# Fitting a nanobody to a PglD N-terminal domain-containing protein

A site that mixes hydrocarbon, acidic side chains and exposed backbone poses a chemical problem. A binder must cover the nonpolar surface while leaving each polar group with either water or a partner. Here the site belongs to a bacterial PglD N-terminal domain-containing protein, and the binder is a 113-residue nanobody.

Target sequence, possibly a single domain: MNKINIVICGISDAAEIFYLATIESGLIVAGVVDDSMAGKKWLNFPVNEVASLKDNTKYDFIIIGDIDNCYELAKQLSDLSISDDMYQVCTGLTD

Starting nanobody: QVQLQESGGGLVQPGGSLRLSCAASGTSSISLLMGWYRQAPGKERELVASILGPILTNYAESVEGRFTISRDNVKNTLYLQMNSLKPEDTAMYYCRDVVEDSWGQGTQVTVSS

Predicted starting complex, target first:
């Protein structure tokens, strides 16, 4: 049984859509990161800083949940030396 | 609006193989998260397989090792290779863009001797 762990990076209205899609696809949301919400909770998940992904590698893929800021978030992930095959920039859900 | 069209279903004997295709239109690319679902008469629709990005796949236990989900982002097409088919695989199979919550109309797979 292959358990795939997802981190949602960036909180917005689109992030909730990605959260639900992840759950309905049989995947696990292992964490949520967002610098503006760090230290708070979102959908009952503790929210950590984006930089925490450098030290915690217990995830398989990062979904960028804030589509309007996806290039800025992708740059943050790249600056943390996270491989570009660990996330997809600007997934097409823009409304 | 994303539109999905399944094809490749049919009648096959136990132990046989089928390859389902799901062509997407109305978009420049299929979404990050795509899935195949199935529904047999009198049963609830169930997840068969999902694919996140280019390589991360998830399977129902009943099909693991027999079915393979894949995607072709150039053709905007999702595939399900179904091998070692069993009568219990008989169902209507649906393609779903899980992010957009869009469904195809389905393609029937019937496994019977």
């Amino acid at each position: 049984m292959n358990k795939i762990n997802i981190v949602i990076c960036g909180i917005s209205d689109a992030a909730e859509i990605f959260y639900l899609a992840t759950i309905e696809s049989g995947l696990i949301v292992a964490g949520v990161v967002d610098d503006s919400m760090a230290g708070k909770k979102w959908l009952n998940f503790p929210v950590n800083e984006v930089a925490s992904l450098k030290d915690n590698t217990k995830y398989d893929f990062i979904i960028i949940g804030d589509i309007d800021n996806c290039y800025e978030l992708a740059k943050q992930l790249s600056d943390l030396s996270i491989s570009d095959d660990m996330y997809q920039v600007c997934t097409g859900l823009t409304d | 609006q994303v539109q999905l069209q399944e094809s490749g279903g049919g009648l096959v004997q136990p132990g046989g193989s089928l390859r389902l295709s799901c062509a997407a239109s109305g978009t420049s690319s299929i979404s990050l998260l795509m899935g195949w679902y199935r529904q047999a008469p009198g049963k609830e629709r169930e997840l068969v397989a999902s694919i996140l990005g280019p390589i991360l796949t998830n399977y129902a236990e009943s099909v693991e090792g027999r079915f393979t989900i894949s995607r072709d982002n150039v053709k905007n097409t999702l595939y399900l290779q179904m091998n070692s088919l069993k009568p219990e695989d008989t169902a209507m199979y649906y393609c779903r863009d899980v992010v957009e919550d869009s469904w195809g109309q389905g393609t029937q797979v019937t496994v019977s001797s």

All structures and binding outcomes below are computed, not measured. Numbering runs sequentially along each chain rather than following an antibody scheme.

At the start, the binder's Leu33, in CDR1, rests on target Ala21, Ser25 and Leu27. In CDR2, Leu52 and Leu56 meet the surface around target Phe61, while Ser50 and Asn58 hydrogen-bond to the backbone of target Ser25. In CDR3, Arg96 pairs with target Glu24. Each mutant is built on, and compared with, the best design so far, called the incumbent.

## 1. Arg96Gly

Against the target, the Arg96Gly form is predicted to perform far worse than the incumbent. Glycine removes the CDR3 side chain that forms a salt bridge with target Glu24, and no reliable bound arrangement emerges. The lost charge pair is a likely cause, although glycine may also loosen the backbone.

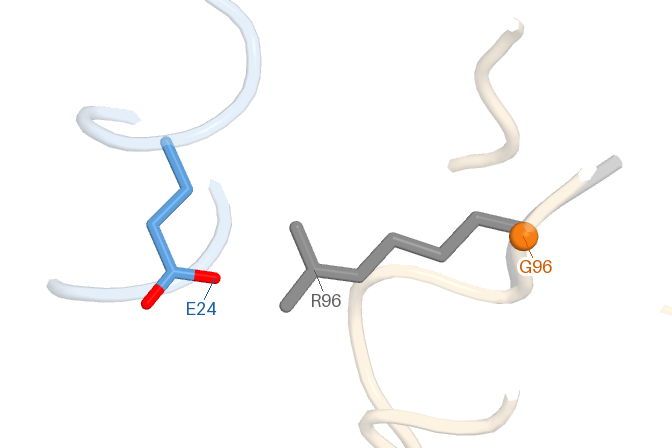
Arg96Gly beside target Glu24, with the old side chain gray, the new residue orange and the target blue. Here and below, any dashes link polar atoms that lie close in one sampled model; the description keeps to bonds found in a majority of the models.

## 2. Leu33Val and Leu56Pro

When Leu33Val and Leu56Pro enter the binder, predicted affinity falls sharply. The original leucines cover target Ala21, Ser25 and Leu27, and target Ile4, Asp60 and Phe61, respectively; the mutant cannot be placed with confidence. Valine has less reach and proline constrains the backbone, but their effects cannot be separated here.

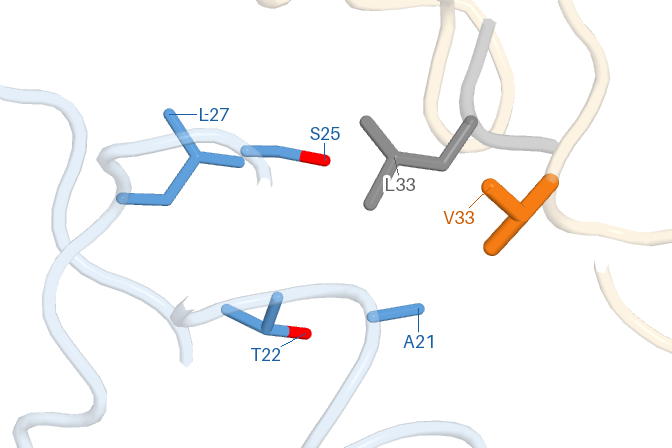
Leu33Val with target Ala21, Thr22, Ser25 and Leu27.

## 3. Ile55Arg

Once Ile55Arg is introduced, the binder is expected to bind more tightly. Isoleucine at this CDR2 position makes no lasting contact, whereas arginine hydrogen-bonds to the backbone of target Asp85. A long, positively charged donor plausibly suits this acidic part of the site. This mutant becomes the incumbent.

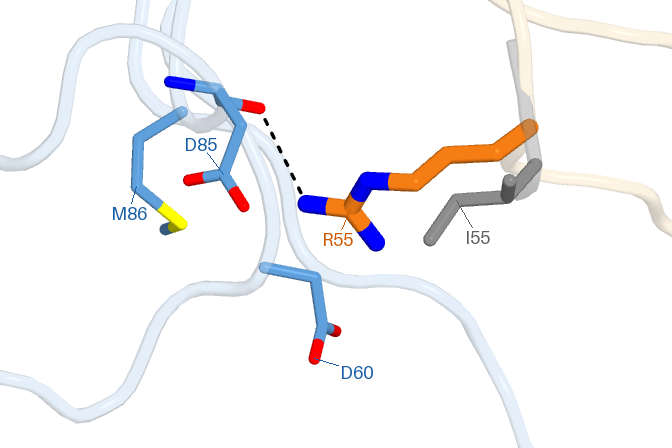
Ile55Arg with target Asp60, Asp85 and Met86.

## 4. Arg96Tyr

Benchmarked against the incumbent, Arg96Tyr ranks far lower for predicted binding. The salt bridge to target Glu24 is forfeited, and no dependable complex results. Tyrosine offers bulk and a hydroxyl yet fails as glycine does, suggesting that positive charge matters here.

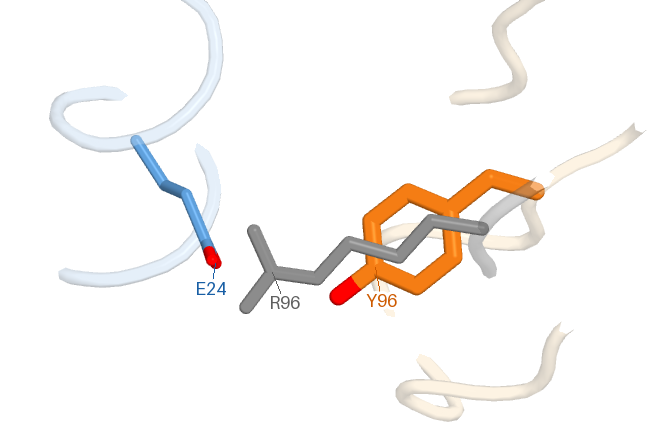
Arg96Tyr beside target Glu24.

## 5. Leu52Ser

In the prediction, Leu52Ser looks like a large step backward. The binder's Leu52 nestles among target Ile6, Leu27, Phe61 and Ile63, an entirely hydrophobic group. With serine, the binding mode becomes uncertain, probably because a small polar side chain cannot cover that surface.

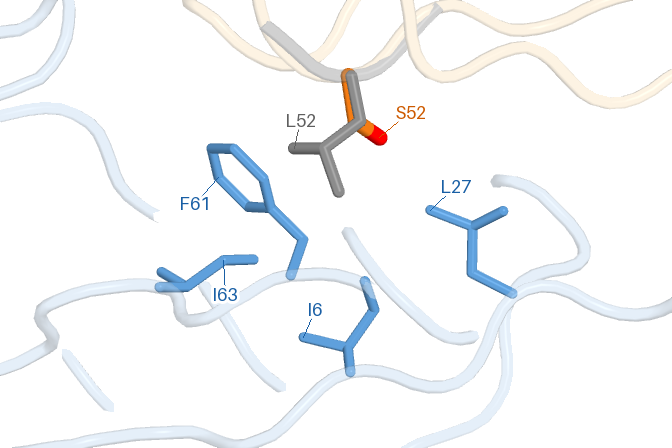
Leu52Ser, overlaid on the earlier pose, with target Ile6, Leu27, Phe61 and Ile63.

## 6. Val98Phe

The thing to know about Val98Phe is that it strengthens the modelled interaction. Valine in CDR3 reaches only target Ala21, while phenylalanine also lies against Glu24 and Ser25 on the same helix. This broader coverage appears to outweigh a lost contact between binder Leu52 and target Ile63. Phe98 joins Arg55 in the incumbent.

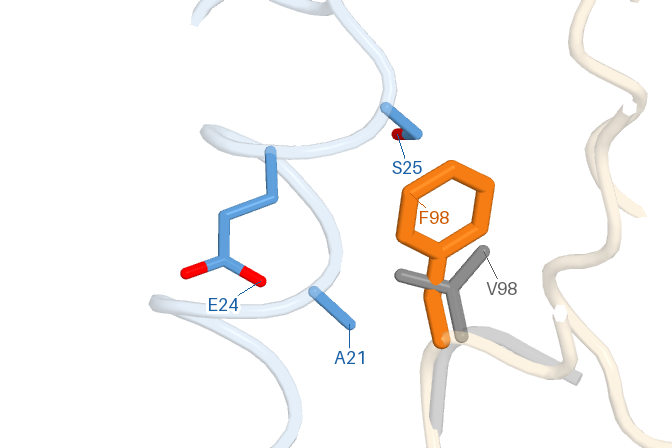
Val98Phe with target Ala21, Glu24 and Ser25.

## 7. Thr27Asn and Tyr59Val

The form carrying Thr27Asn and Tyr59Val is predicted to perform on a par with the incumbent. Binder residue 27 trades a glancing contact with target Thr94 for one with Asp95, and residue 59 now grazes target Met1. Binder Leu52 regains target Ile63, while framework Tyr37 loses its hydrogen bond to the backbone of target Glu24. Neither substitution is kept.

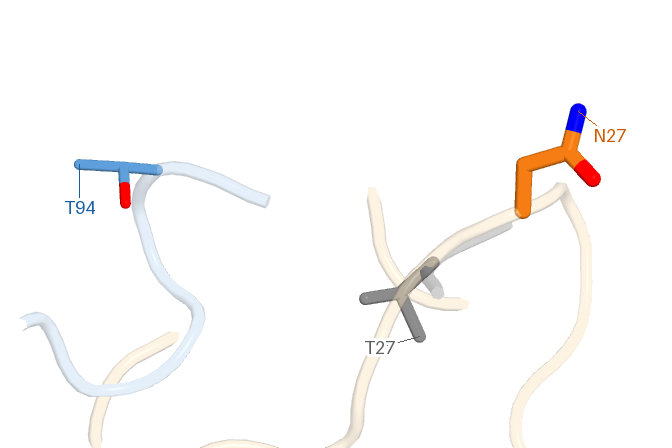
Thr27Asn beside target Thr94.

## 8. Ile30Leu and Leu32Ile

With Ile30Leu and Leu32Ile in the binder, computed affinity holds. Binder residue 30 has no stable partner in either form. Residue 32 keeps target Gln88 and exchanges Ile63 for Phe61 and Thr91, apparently an even trade. The binder's Tyr37 hydrogen bond again disappears, and the incumbent stands.

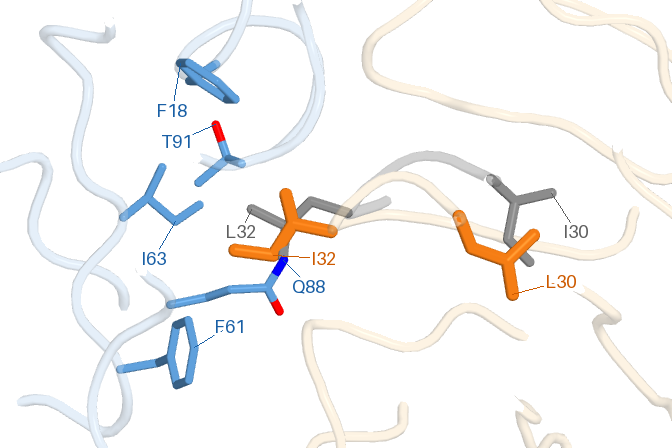
Leu32Ile and Ile30Leu with target Phe18, Phe61, Ile63, Gln88 and Thr91.

## 9. Ile30Leu and Leu32Pro

Once Ile30Leu and Leu32Pro are introduced, the binder is expected to bind far more loosely. Binder residue 30 remains disengaged, and Pro32 retains target Gln88 but loses Ile63. Since this mutant differs from the preceding one only at position 32, the comparison implicates proline. It may both cover less surface and distort CDR1.

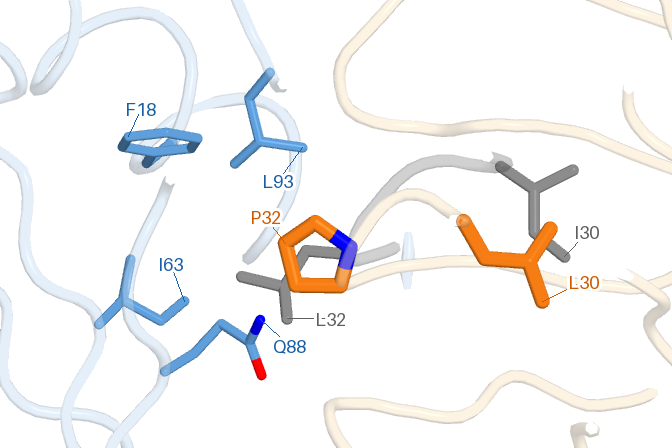
Leu32Pro and Ile30Leu with target Phe18, Ile63, Gln88 and Leu93.

## 10. Ser28Leu

Compared with the incumbent, Ser28Leu ranks about equally for predicted binding. Neither side chain engages the target consistently, so the added hydrocarbon seems to have nothing to cover. The binder's Leu32 and Leu52 gain some packing and its Tyr37 loses the hydrogen bond, without net benefit. Ser28 stays.

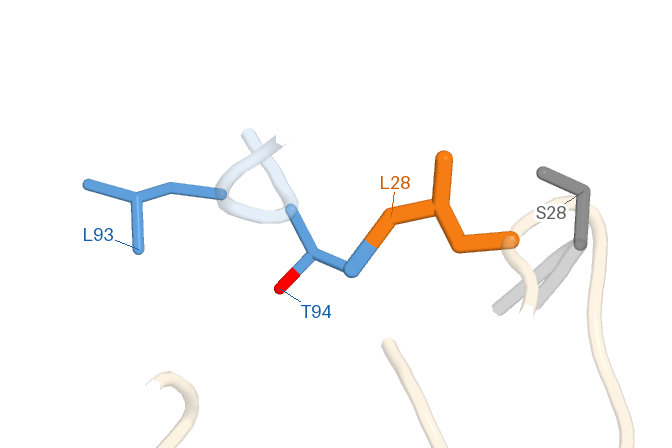
Ser28Leu with target Leu93 and Thr94.

## 11. Leu32Ile

On its own, Leu32Ile looks like a wash in the prediction. As in mutant 8, isoleucine meets target Phe61, Gln88 and Thr91 where leucine meets Ile63 and Gln88. The two isomers appear interchangeable here, and the incumbent keeps leucine.

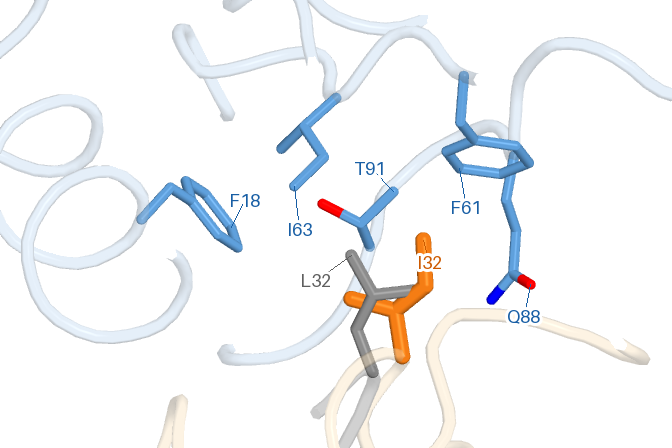
Leu32Ile with target Phe18, Phe61, Ile63, Gln88 and Thr91.

## 12. Ser29Arg

Ser29Arg leaves the modelled interaction essentially alone. Serine in CDR1 only brushes target Gly92, and arginine finds no persistent partner, although binder Leu32 picks up target Phe61. Extra positive charge evidently does not help by itself, and the substitution is dropped.

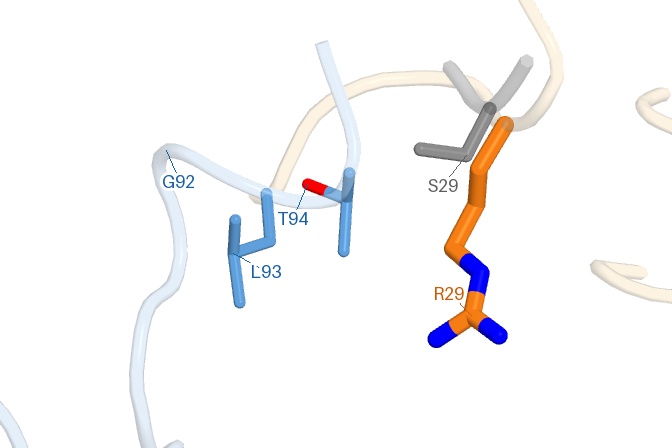
Ser29Arg with target Gly92, Leu93 and Thr94.

## 13. Ser50Asp

Against the target, Ser50Asp is predicted to perform much worse than the incumbent. The binder's Ser50 sits against target Ser25 and hydrogen-bonds to its backbone; the mutant has no trustworthy docked position. Charged aspartate cannot donate a hydrogen bond as serine can, and burying it near backbone oxygens would probably be costly.

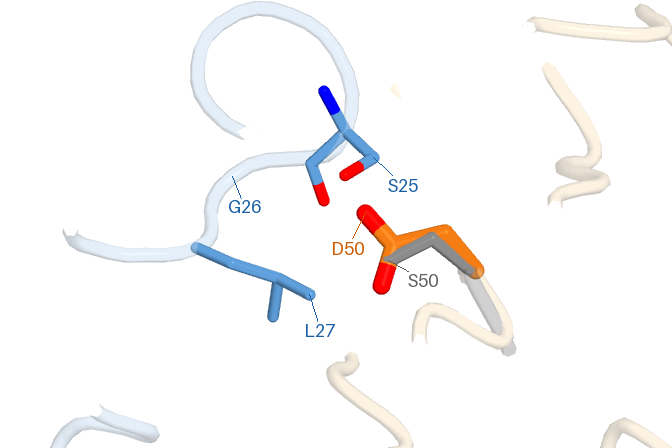
Ser50Asp, overlaid on the earlier pose, with target Ser25, Gly26 and Leu27.

## 14. Leu56Ile and Thr57Arg

When Leu56Ile and Thr57Arg go into the binder, predicted affinity rises. Ile56 keeps leucine's contacts with target Ile4 and Phe61 and adds Leu27 and Asp60, while binder residue 57 merely skims target Ile4 in either form. Elsewhere in CDR2, Leu52 recovers target Ile63, Pro54 meets target Phe61, and Arg55 hydrogen-bonds to the backbone of target Asp60.

The whole loop seems to seat better, though neither substitution can be credited separately. Both pass into the incumbent.

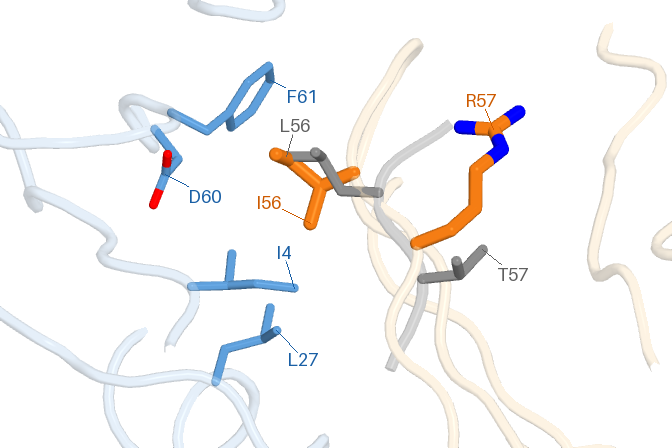
Leu56Ile and Thr57Arg with target Ile4, Leu27, Asp60 and Phe61.

## 15. Leu33Ser and Glu100Arg

With Leu33Ser and Glu100Arg in place, the binder is expected to hold the target much more loosely. Serine removes the leucine that covers target Ala21 and Ser25, and arginine reverses a charge that lightly touches target Gly92 and Leu93. No convincing complex emerges, and either change could contribute.

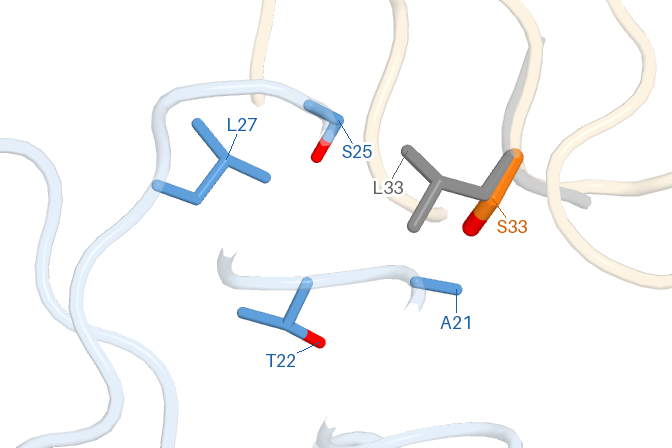
Leu33Ser, overlaid on the earlier pose, with target Ala21, Thr22, Ser25 and Leu27.

## 16. Arg55Phe and Arg96Leu

Set against the incumbent, the mutant with Arg55Phe and Arg96Leu ranks far lower for computed binding. Phe55 gives up the hydrogen bond to target Asp60 and most of the contact with Asp85, while Leu96 offers nothing in place of the bridge to target Glu24. The binder's Pro54 and Ile56 also lose packing. The result fits the other replacements of Arg96, but does not reveal the separate cost of Phe55.

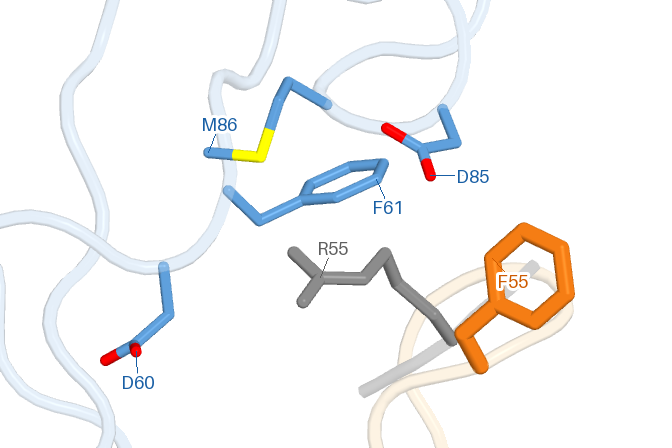
Arg55Phe with target Asp60, Phe61, Asp85 and Met86.

## 17. Ser31Gln and Leu32Tyr

Together, Ser31Gln and Leu32Tyr look neutral in the prediction. Gln31 loses serine's faint contact with target Gly92. The incumbent's Leu32 now only grazes target Phe18 and Gln88, whereas tyrosine packs against both and against Ile63. The contacts do not explain why this brings no gain. Neither substitution is retained.

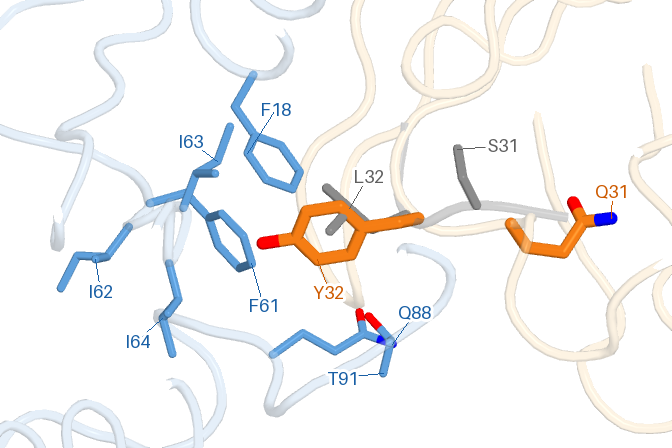
Leu32Tyr and Ser31Gln with target residues including Phe18, Phe61, Ile63 and Gln88.

## 18. Ser29Arg

On the present incumbent, Ser29Arg leaves predicted binding about where it is. This time arginine replaces the slight contact with target Gly92 by a salt bridge to target Asp95. An ion pair at the rim may barely repay the cost of shedding water and immobilizing a flexible side chain. Ser29 stays.

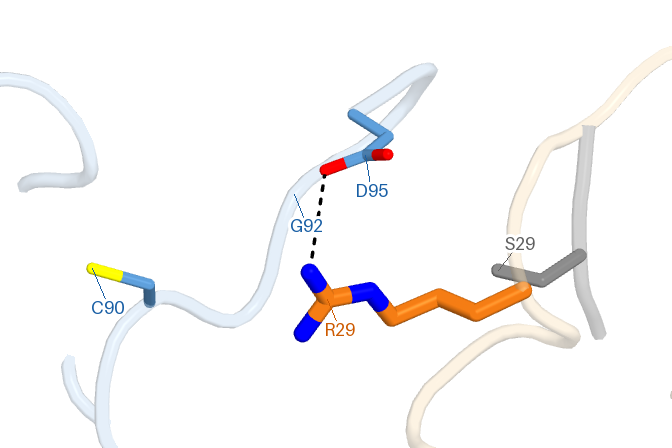
Ser29Arg with target Cys90, Gly92 and Asp95.

## 19. Leu33Ser

The Leu33Ser form is predicted to perform far worse than the incumbent. Without leucine against target Ala21 and Ser25, the nanobody has no well-defined placement. This substitution alone is therefore enough to produce a loss like that of mutant 15. A need for hydrophobic reach would explain both, and is consistent with valine in mutant 2.

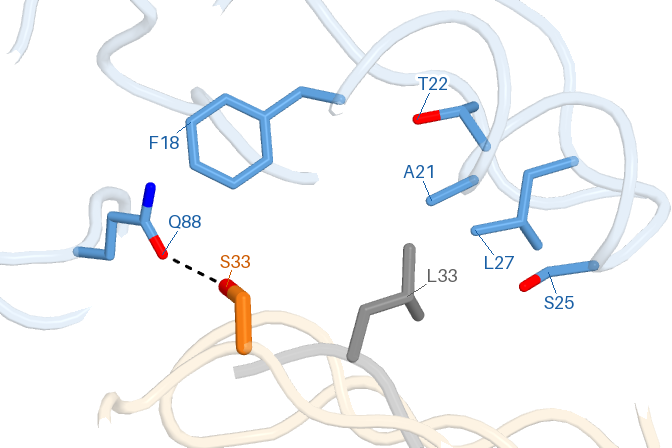
Leu33Ser with target Phe18, Ala21, Thr22, Ser25, Leu27 and Gln88.

## The resulting design

The best design carries Ile55Arg, Leu56Ile, Thr57Arg and Val98Phe. Its predicted binding is far better than that of the starting nanobody, and its interface is modelled with confidence.

Final sequence: QVQLQESGGGLVQPGGSLRLSCAASGTSSISLLMGWYRQAPGKERELVASILGPRIRNYAESVEGRFTISRDNVKNTLYLQMNSLKPEDTAMYYCRDFVEDSWGQGTQVTVSS

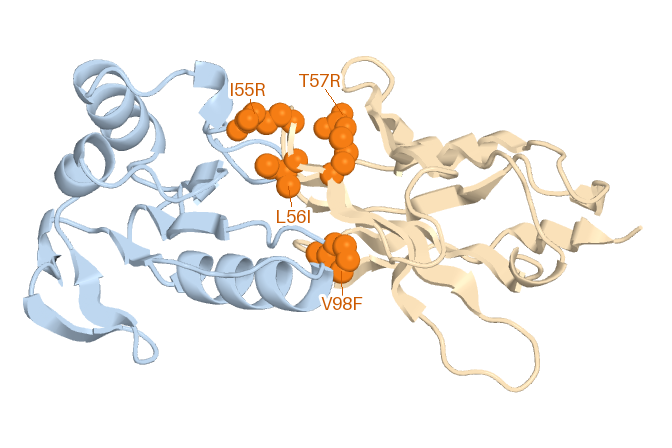
The final complex, with the target pale blue, the binder pale orange and side chains that differ from the start as orange spheres.

## What this target wants from a binder

Along the target helix bearing Ala21, Glu24 and Ser25, the predictions favor leucine at binder position 33, phenylalanine at 98, and arginine at 96 to pair with the acid. The neighboring target backbone is served by the binder's small, neutral Ser50 and by its Asn58.

Around target Phe61, they favor hydrophobic side chains at binder positions 52 and 56, with Ile56 supported only in company with Arg57. Arginine at 55 supplies a hydrogen bond at the acidic edge. The binder's Leu47, Pro54 and Val99 add packing, though they, like Asn58, remain untested.

The predictions argue against removing the charge at binder position 96, putting serine at 33 or 52, placing aspartate at 50, or introducing proline at 32. The substitutions tried at binder positions 27 through 31 bring no predicted gain, even with a new salt bridge. What the predictions favor is a binder that preserves its central contacts and extends the fit immediately beside them.